Nanobody replacements against Immunity protein 50

The target is Immunity protein 50.

Target sequence: MTHLNLRNVIPRCFDRREFEQMDRPAIRHGDHVELACEAVDWVDRDIFPAVVRVVFTDAQGSAWSLVDKAPIFSTDLDSTSALPRPAAVRCVVEEFRAASDAASTPLVLVSTEPDKVAAEDGTSLFLVSLDLLRPSAAR

Starting nanobody sequence: EVQLVESGGGLVQPGGSLTLSCAASGFTFSDYIMAWYRQAPGKKRELVAMILTSHDAYYMDSVKGRFTISRDNAKNSVYLQMNSLRAEDTAVYYCAADEGSLFDYSWGQGTLVTVSS

Backbone model:
């Protein structure tokens, strides 16, 4: 699905309508971002790389748990690291949803498929607050 | 069909160096986390190094500072530069592509590294 009309309130329907809105993110469809999460439990410390659980809360208040090899969430995380501690998962932006009023935080639909990470039920698309996202470092 | 072909193994003296190469085909290489594992006789296969799609690298403690994993997405290849080799590095080294679902990998056939005087 193409979301050309996301700029209908403030122009972006493929005319570069740069509008000055403090709530408009620098983040766009196809951008790589990091979703902030917290490493909370070692699932298996006796295997290398160790397997860790990270958690975050989506924009709808649902808690999500991702379980994978620790380096996927932080290369500084090893089986001796104390938990809980900050971590991140790499995502790609699927959709930006601007806030409808100034009191609301913008929402972003992100996919964890780039590193093949999913929740235990297979979910890999998450609607999250912009506050949980930061741009990935340049490569 | 995913194919991983390792090369570069051989006999080397302690303190020596080798470079392992893994040529990949059958998948979009730049989308995959790649790794080197090794298995010594009578031991379980163990992760040596992992390289993320971001090119960040992760190493087992005993090889940090001696081994370097790298990837060349234009050549669909992953490499393991091994320096300051020790007898305990003797093993069959396997290239692996991370298929997701935790330790679900596609594997190469392996290349033997022997470190011996």
């Amino acid at each position: 699905m193409t979301h050309l009309n996301l700029r209908n309130v403030i122009p972006r329907c493929f005319d570069r309508r740069e509008f000055e809105q403090m709530d408009r993110p620098a983040i766009r469809h196809g951008d790589h971002v990091e979703l902030a999460c917290e490493a909370v439990d070692w699932v298996d410390r006796d295997i290398f790389p160790a397997v860790v659980r990270v958690v975050f809360t989506d924009a709808q208040g649902s808690a999500w748990s991702l379980v994978d090899k620790a380096p996927i969430f932080s290369t500084d995380l090893d089986s001796t690291s104390a938990l809980p501690r900050p971590a991140a998962v790499r995502c790609v932006v699927e959709e930006f949803r601007a806030a409808s009023d100034a009191a609301s935080t913008p929402l972003v639909l992100v996919s964890t498929e780039p590193d093949k990470v999913a929740a235990e039920d297979g979910t890999s698309l998450f609607l999250v607050s912009l506050d949980l996202l930061r741009p990935s470092a340049a490569r | 069909e995913v194919q991983l072909v390792e090369s570069g193994g051989g006999l080397v003296q302690p303190g020596g160096s080798l470079t392992l190469s893994c040529a990949a085909s059958g998948f979009t290489f730049s989308d995959y986390i790649m790794a080197w594992y090794r298995q010594a006789p009578g031991k379980k296969r163990e992760l040596v190094a992992m390289i993320l799609t971001s090119h960040d690298a992760y190493y087992m403690d005993s090889v940090k500072g001696r081994f370097t994993i790298s990837r060349d997405n234009a050549k669909n290849s992953v490499y393991l530069q091994m320096n300051s080799l020790r007898a305990e590095d003797t093993a069959v080294y396997y290239c692996a592509a991370d298929e997701g679902s935790l330790f679900d990998y596609s594997w190469g056939q392996g290349t033997l590294v022997t470190v011996s005087s």

Every effect described here rests on a computed assessment of a predicted interface, so neither structures nor outcomes are measured.

1. What does Gly100→Tyr do in the binder's CDR3 loop? It is expected to hurt badly. Glycine only grazes target Lys116, whereas tyrosine lies against target Glu113, Lys116 and Val117. Elsewhere, binder Tyr58 loses target Phe48, suggesting that making room for the ring shifts the whole nanobody.

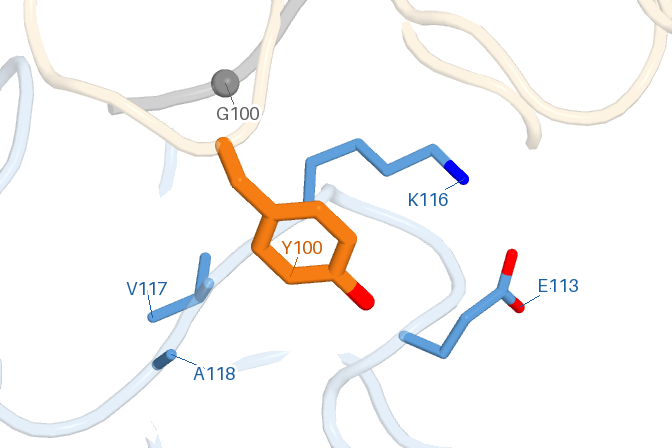
Gly100→Tyr, old side chain gray and new orange, with target Glu113, Lys116, Val117 and Ala118 in blue. Dashes in these pictures mark polar contacts in a single prediction; a bond that most other predictions lack is treated as absent in the text.

2. How does Tyr105→Glu in CDR3 fare? This replacement is expected to hurt greatly. The tyrosine only brushes target Lys69, and although an acid could in principle pair with that lysine, the mutant cannot be placed reliably on the target. So faint an original contact does not explain the result.

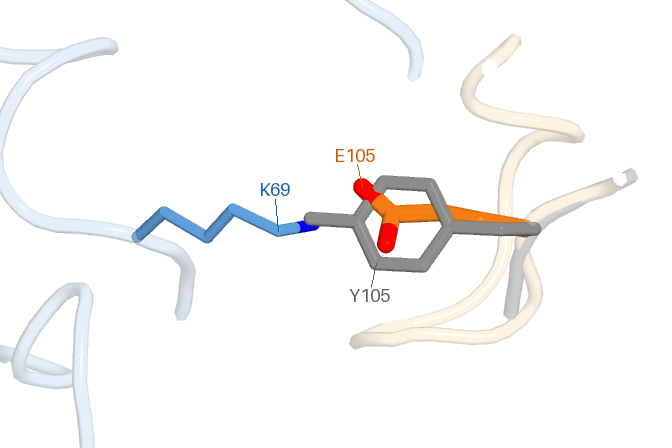
Tyr105→Glu, shown with target Lys69.

3. What about Tyr58→Asp in CDR2? Little change is expected, and the parent sequence stays. Aspartate keeps the tyrosine's contacts with target Phe48 and Pro71 but gives up Thr75. Binder Leu52 and Asp56 gain target Pro71 and Thr75 respectively, binder Met50 trades target Lys69 for Pro49, and binder Thr53 loses its hydrogen bond to target Asp115. The gains and losses may cancel.

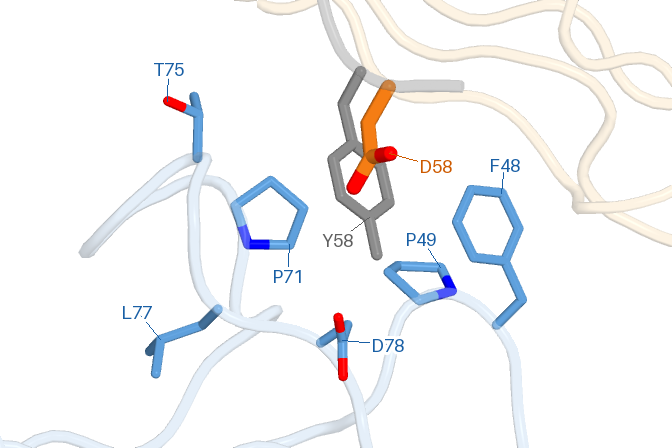
Tyr58→Asp among target residues including Phe48, Pro71 and Thr75.

4. What follows from Leu102→Tyr in CDR3? It is expected to hurt. Both side chains rest on target Val51 and Asp68, but the mutant lacks leucine's backbone hydrogen bond to target Lys69. The longer, flatter tyrosine may sit less comfortably here than a branched aliphatic group.

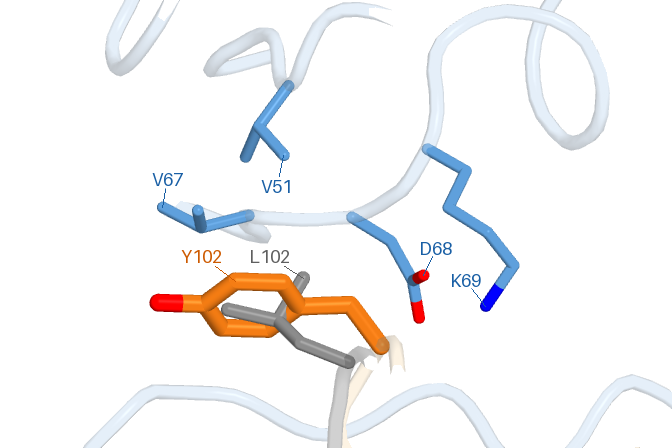
Leu102→Tyr with target Val51, Val67, Asp68 and Lys69.

5. Does Phe103→Asp in CDR3 make a difference? Yes, it is expected to hurt. Phenylalanine nestles against target Ile47, Pro49, Val51 and Lys69, while aspartate holds no lasting contact. This mostly hydrophobic patch probably suits a ring better than a small charged group, despite the lysine.

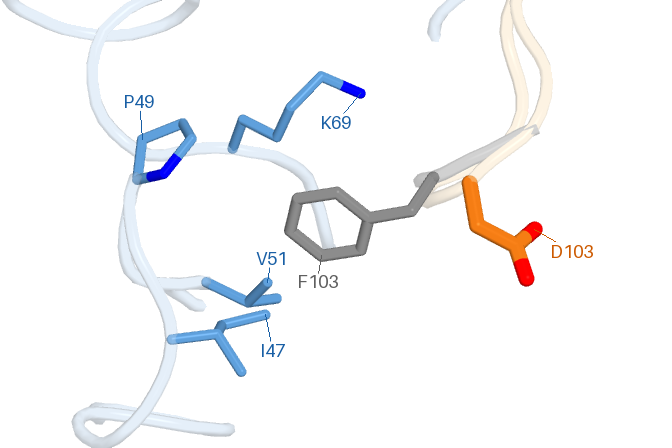
Phe103→Asp with target Ile47, Pro49, Val51 and Lys69.

6. How does Met50→Trp in CDR2 compare with the parent sequence? The replacement is expected to hurt severely. Tryptophan retains methionine's contacts with target Lys69 and Pro71 and adds Ile72, but binder Ile33 loses that same isoleucine. The bulky ring seems to displace a neighbor's packing.

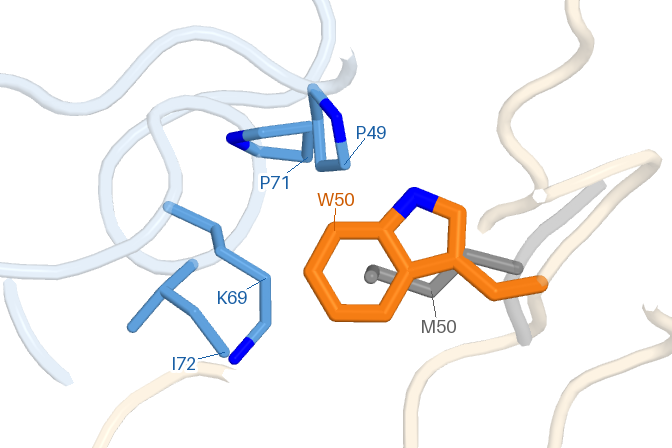
Met50→Trp alongside target Pro49, Lys69, Pro71 and Ile72.

7. What happens with Ile33→Phe in CDR1? It is expected to hurt a great deal. Isoleucine sits against target Ile72 and Asp115, whereas the mutant has no dependable predicted arrangement. The space may be too tight for an aromatic ring.

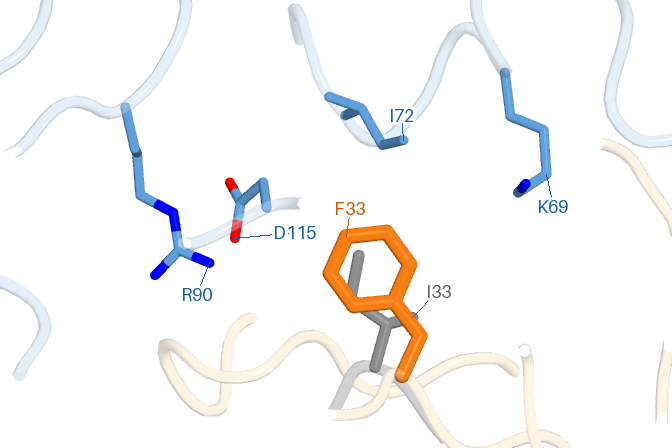
Ile33→Phe with target Lys69, Ile72, Arg90 and Asp115.

8. What does Tyr58→Gln do in CDR2? It is expected to help, and this mutant becomes the parent sequence. Glutamine still touches target Phe48 and Pro71, while target Thr75 passes to binder Asp56, and binder Met50 moves from target Lys69 to Pro49. Aspartate produces similar shifts without the benefit, so a longer, uncharged side chain may better suit this nonpolar surface.

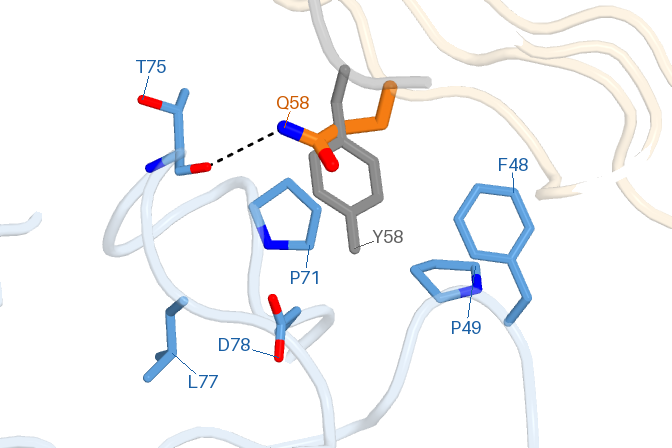
Tyr58→Gln among target residues including Phe48, Pro49, Pro71 and Thr75.

9. And Asp98→Phe in CDR3? This one is expected to hurt badly. Aspartate forms a salt bridge with target Lys69, and with phenylalanine the binder's placement becomes uncertain. Removing the lysine's charge partner is a likely cause, though added bulk could contribute.

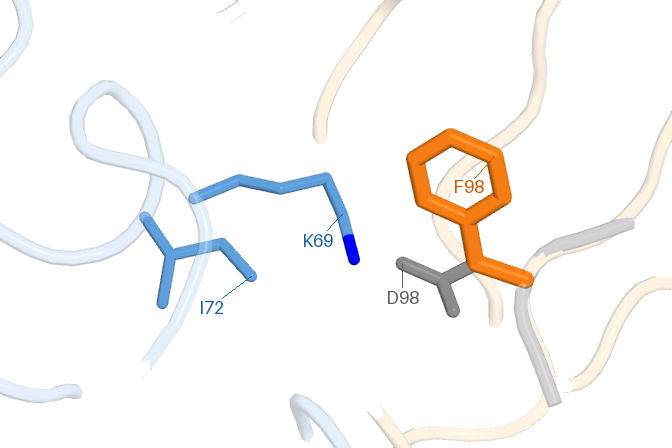
Asp98→Phe, laid onto the parent sequence's pose, with target Lys69 and Ile72.

10. What is the effect of Tyr105→Leu in CDR3? Leucine is expected to hurt greatly. The light touch on target Lys69 disappears, as does binder Leu102's backbone hydrogen bond to it. Since glutamate also fares poorly, the tyrosine may support the loop's shape in a way its target contacts do not reveal.

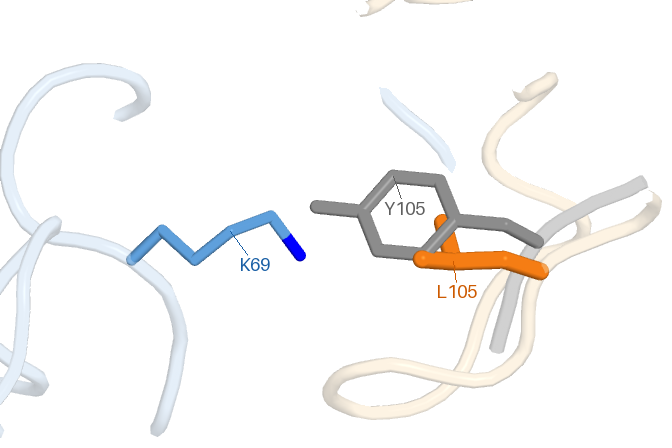
Tyr105→Leu, shown with target Lys69.

11. How does Tyr32→Glu in CDR1 turn out? It is expected to hurt severely. Packing against target Lys116 gives way to a salt bridge, and binder Leu102 loses its backbone hydrogen bond to target Lys69. A charge pair, which must compete with water, apparently cannot replace the ring's broad contact with the lysine.

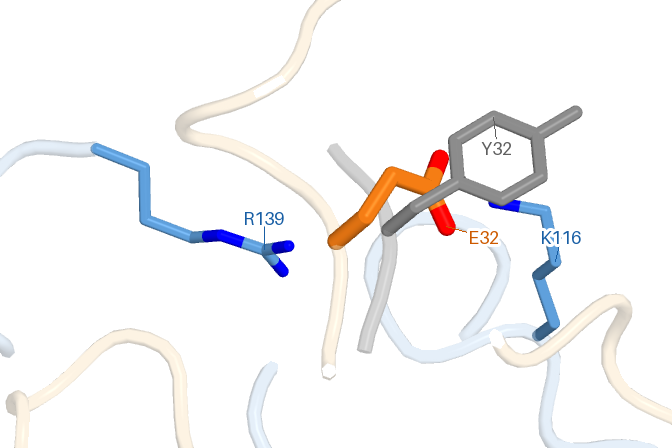
Tyr32→Glu with target Lys116 and Arg139.

12. Does Asp56→Gly in CDR2 change anything? It is expected to make little difference, so the parent sequence is kept. Contact with target Thr75 dwindles, while binder Leu52 picks up target Ile72. Either the aspartate contributes little or the new packing offsets its loss.

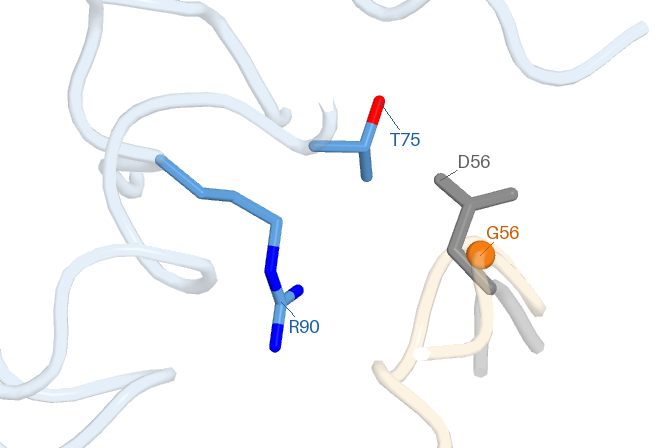
Asp56→Gly with target Thr75 and Arg90.

13. What comes of Asp98→Ser in CDR3? The replacement is expected to hurt a great deal. Serine cannot make the salt bridge to target Lys69, and no trustworthy pose emerges. With a small polar residue and a large nonpolar one both faring badly, the missing negative charge is the likeliest explanation.

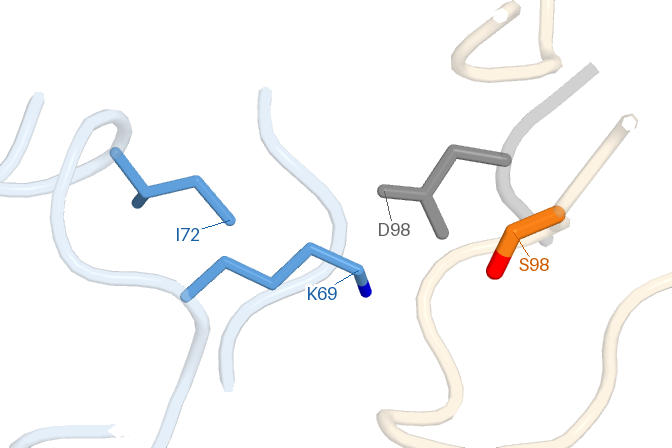
Asp98→Ser alongside target Lys69 and Ile72.

14. What about Ser54→Leu in CDR2? It is expected to hurt. Serine has no consistent partner, whereas leucine meets target Arg90 and Arg139 and makes a backbone hydrogen bond to the latter. Binder Leu102's bond to target Lys69 is lost. Despite the added contacts, a greasy side chain may be a poor match for these charged residues.

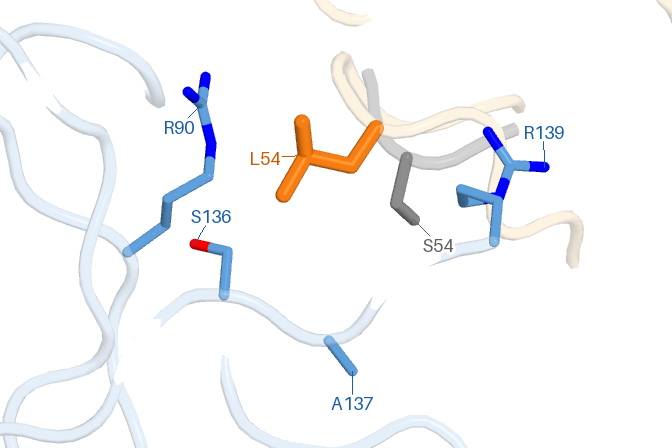
Ser54→Leu with target Arg90, Ser136, Ala137 and Arg139.

15. How does Tyr32→Leu in CDR1 fare? Leucine here is expected to hurt badly. It scarcely reaches target Lys116, against which tyrosine rests, and binder Leu102's backbone bond to target Lys69 again disappears. Taken with the glutamate mutant, this suggests that neither charge nor hydrophobicity alone substitutes for the ring.

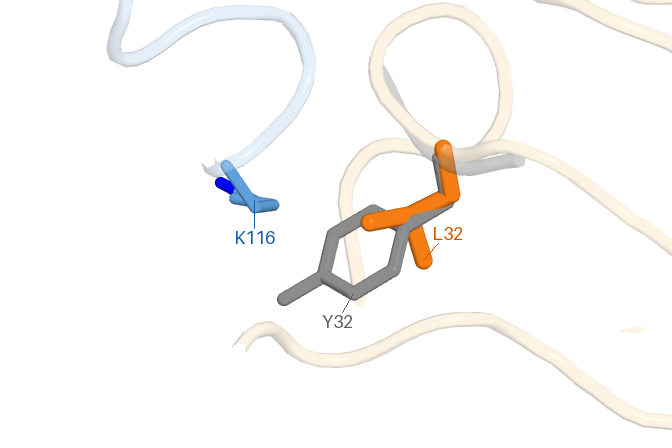
Tyr32→Leu, shown with target Lys116.

16. What does Met50→Phe do in CDR2? It is expected to hurt. In the current parent sequence, methionine touches target Pro49 and Pro71; phenylalanine keeps Pro71 but exchanges Pro49 for Lys69. As with tryptophan, a rigid ring probably fits less well than a flexible chain.

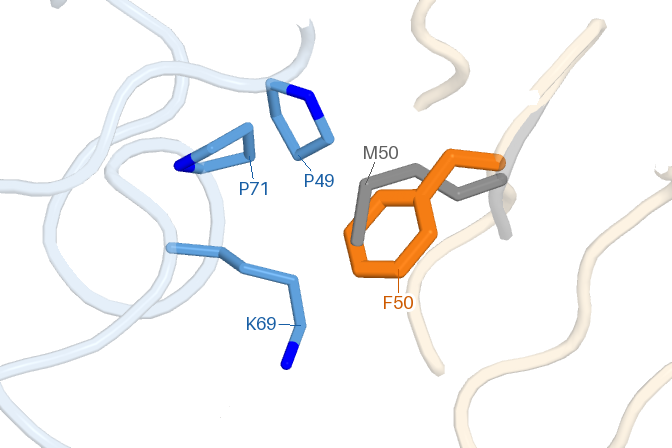
Met50→Phe with target Pro49, Lys69 and Pro71.

17. What happens with Thr53→Ser in CDR2? Serine is expected to help, and it joins Gln58 in the parent sequence. Threonine only skims target Arg90, Asp115 and Arg139, while serine hydrogen-bonds to Asp115 through both backbone and side chain. Binder Asp31 gains a backbone-to-backbone bond with that aspartate, and binder Leu52 gains target Ile72. Dropping the methyl group may allow a closer approach. Binder Leu102's bond to target Lys69 is lost here too, so its loss alone is unlikely to explain the earlier setbacks.

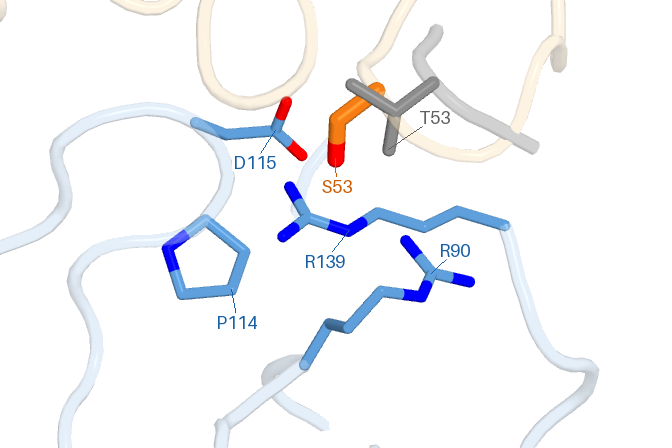
Thr53→Ser with target Arg90, Pro114, Asp115 and Arg139.

18. And Leu52→Arg in CDR2? It is expected to hurt greatly. Leucine lies against target Pro71, Ile72 and Asp115, but the mutant cannot be positioned with confidence. A long, charged side chain probably disrupts the nonpolar packing, even with an aspartate nearby.

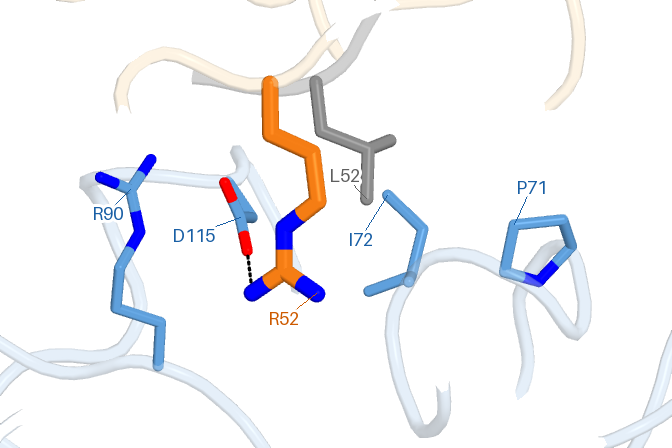
Leu52→Arg with target Pro71, Ile72, Arg90 and Asp115.

The best design overall carries Thr53→Ser/Tyr58→Gln. It is predicted to improve on the starting nanobody, with moderate confidence in its modelled interface.

Final sequence: EVQLVESGGGLVQPGGSLTLSCAASGFTFSDYIMAWYRQAPGKKRELVAMILSSHDAQYMDSVKGRFTISRDNAKNSVYLQMNSLRAEDTAVYYCAADEGSLFDYSWGQGTLVTVSS

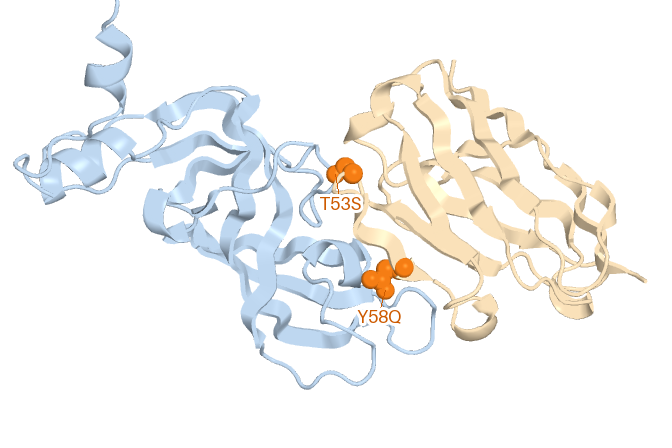
The whole final complex, target pale blue and binder pale orange, with binder Ser53 and Gln58 side chains as orange spheres.

What does this target want from a binder? The predictions favor an acid at binder position 98 to pair with target Lys69, tyrosine at 32 against target Lys116, and a small hydroxyl side chain at 53 to bond with target Asp115. They favor hydrophobic cover from binder Leu102 and Phe103 around target Val51, and nonaromatic packing from binder Ile33, Met50 and Leu52 across target Pro49, Pro71 and Ile72. Neutral glutamine does best of the residues tried at binder position 58, and binder Tyr105 is worth keeping despite its scant contact.

The predictions disfavor new aromatic rings at binder positions 33, 50, 100 and 102, leucine at 54, and charges in place of the hydrophobic residues at 52 and 103. Both helpful replacements make a side chain smaller, while added contacts from bulkier ones bring no expected gain.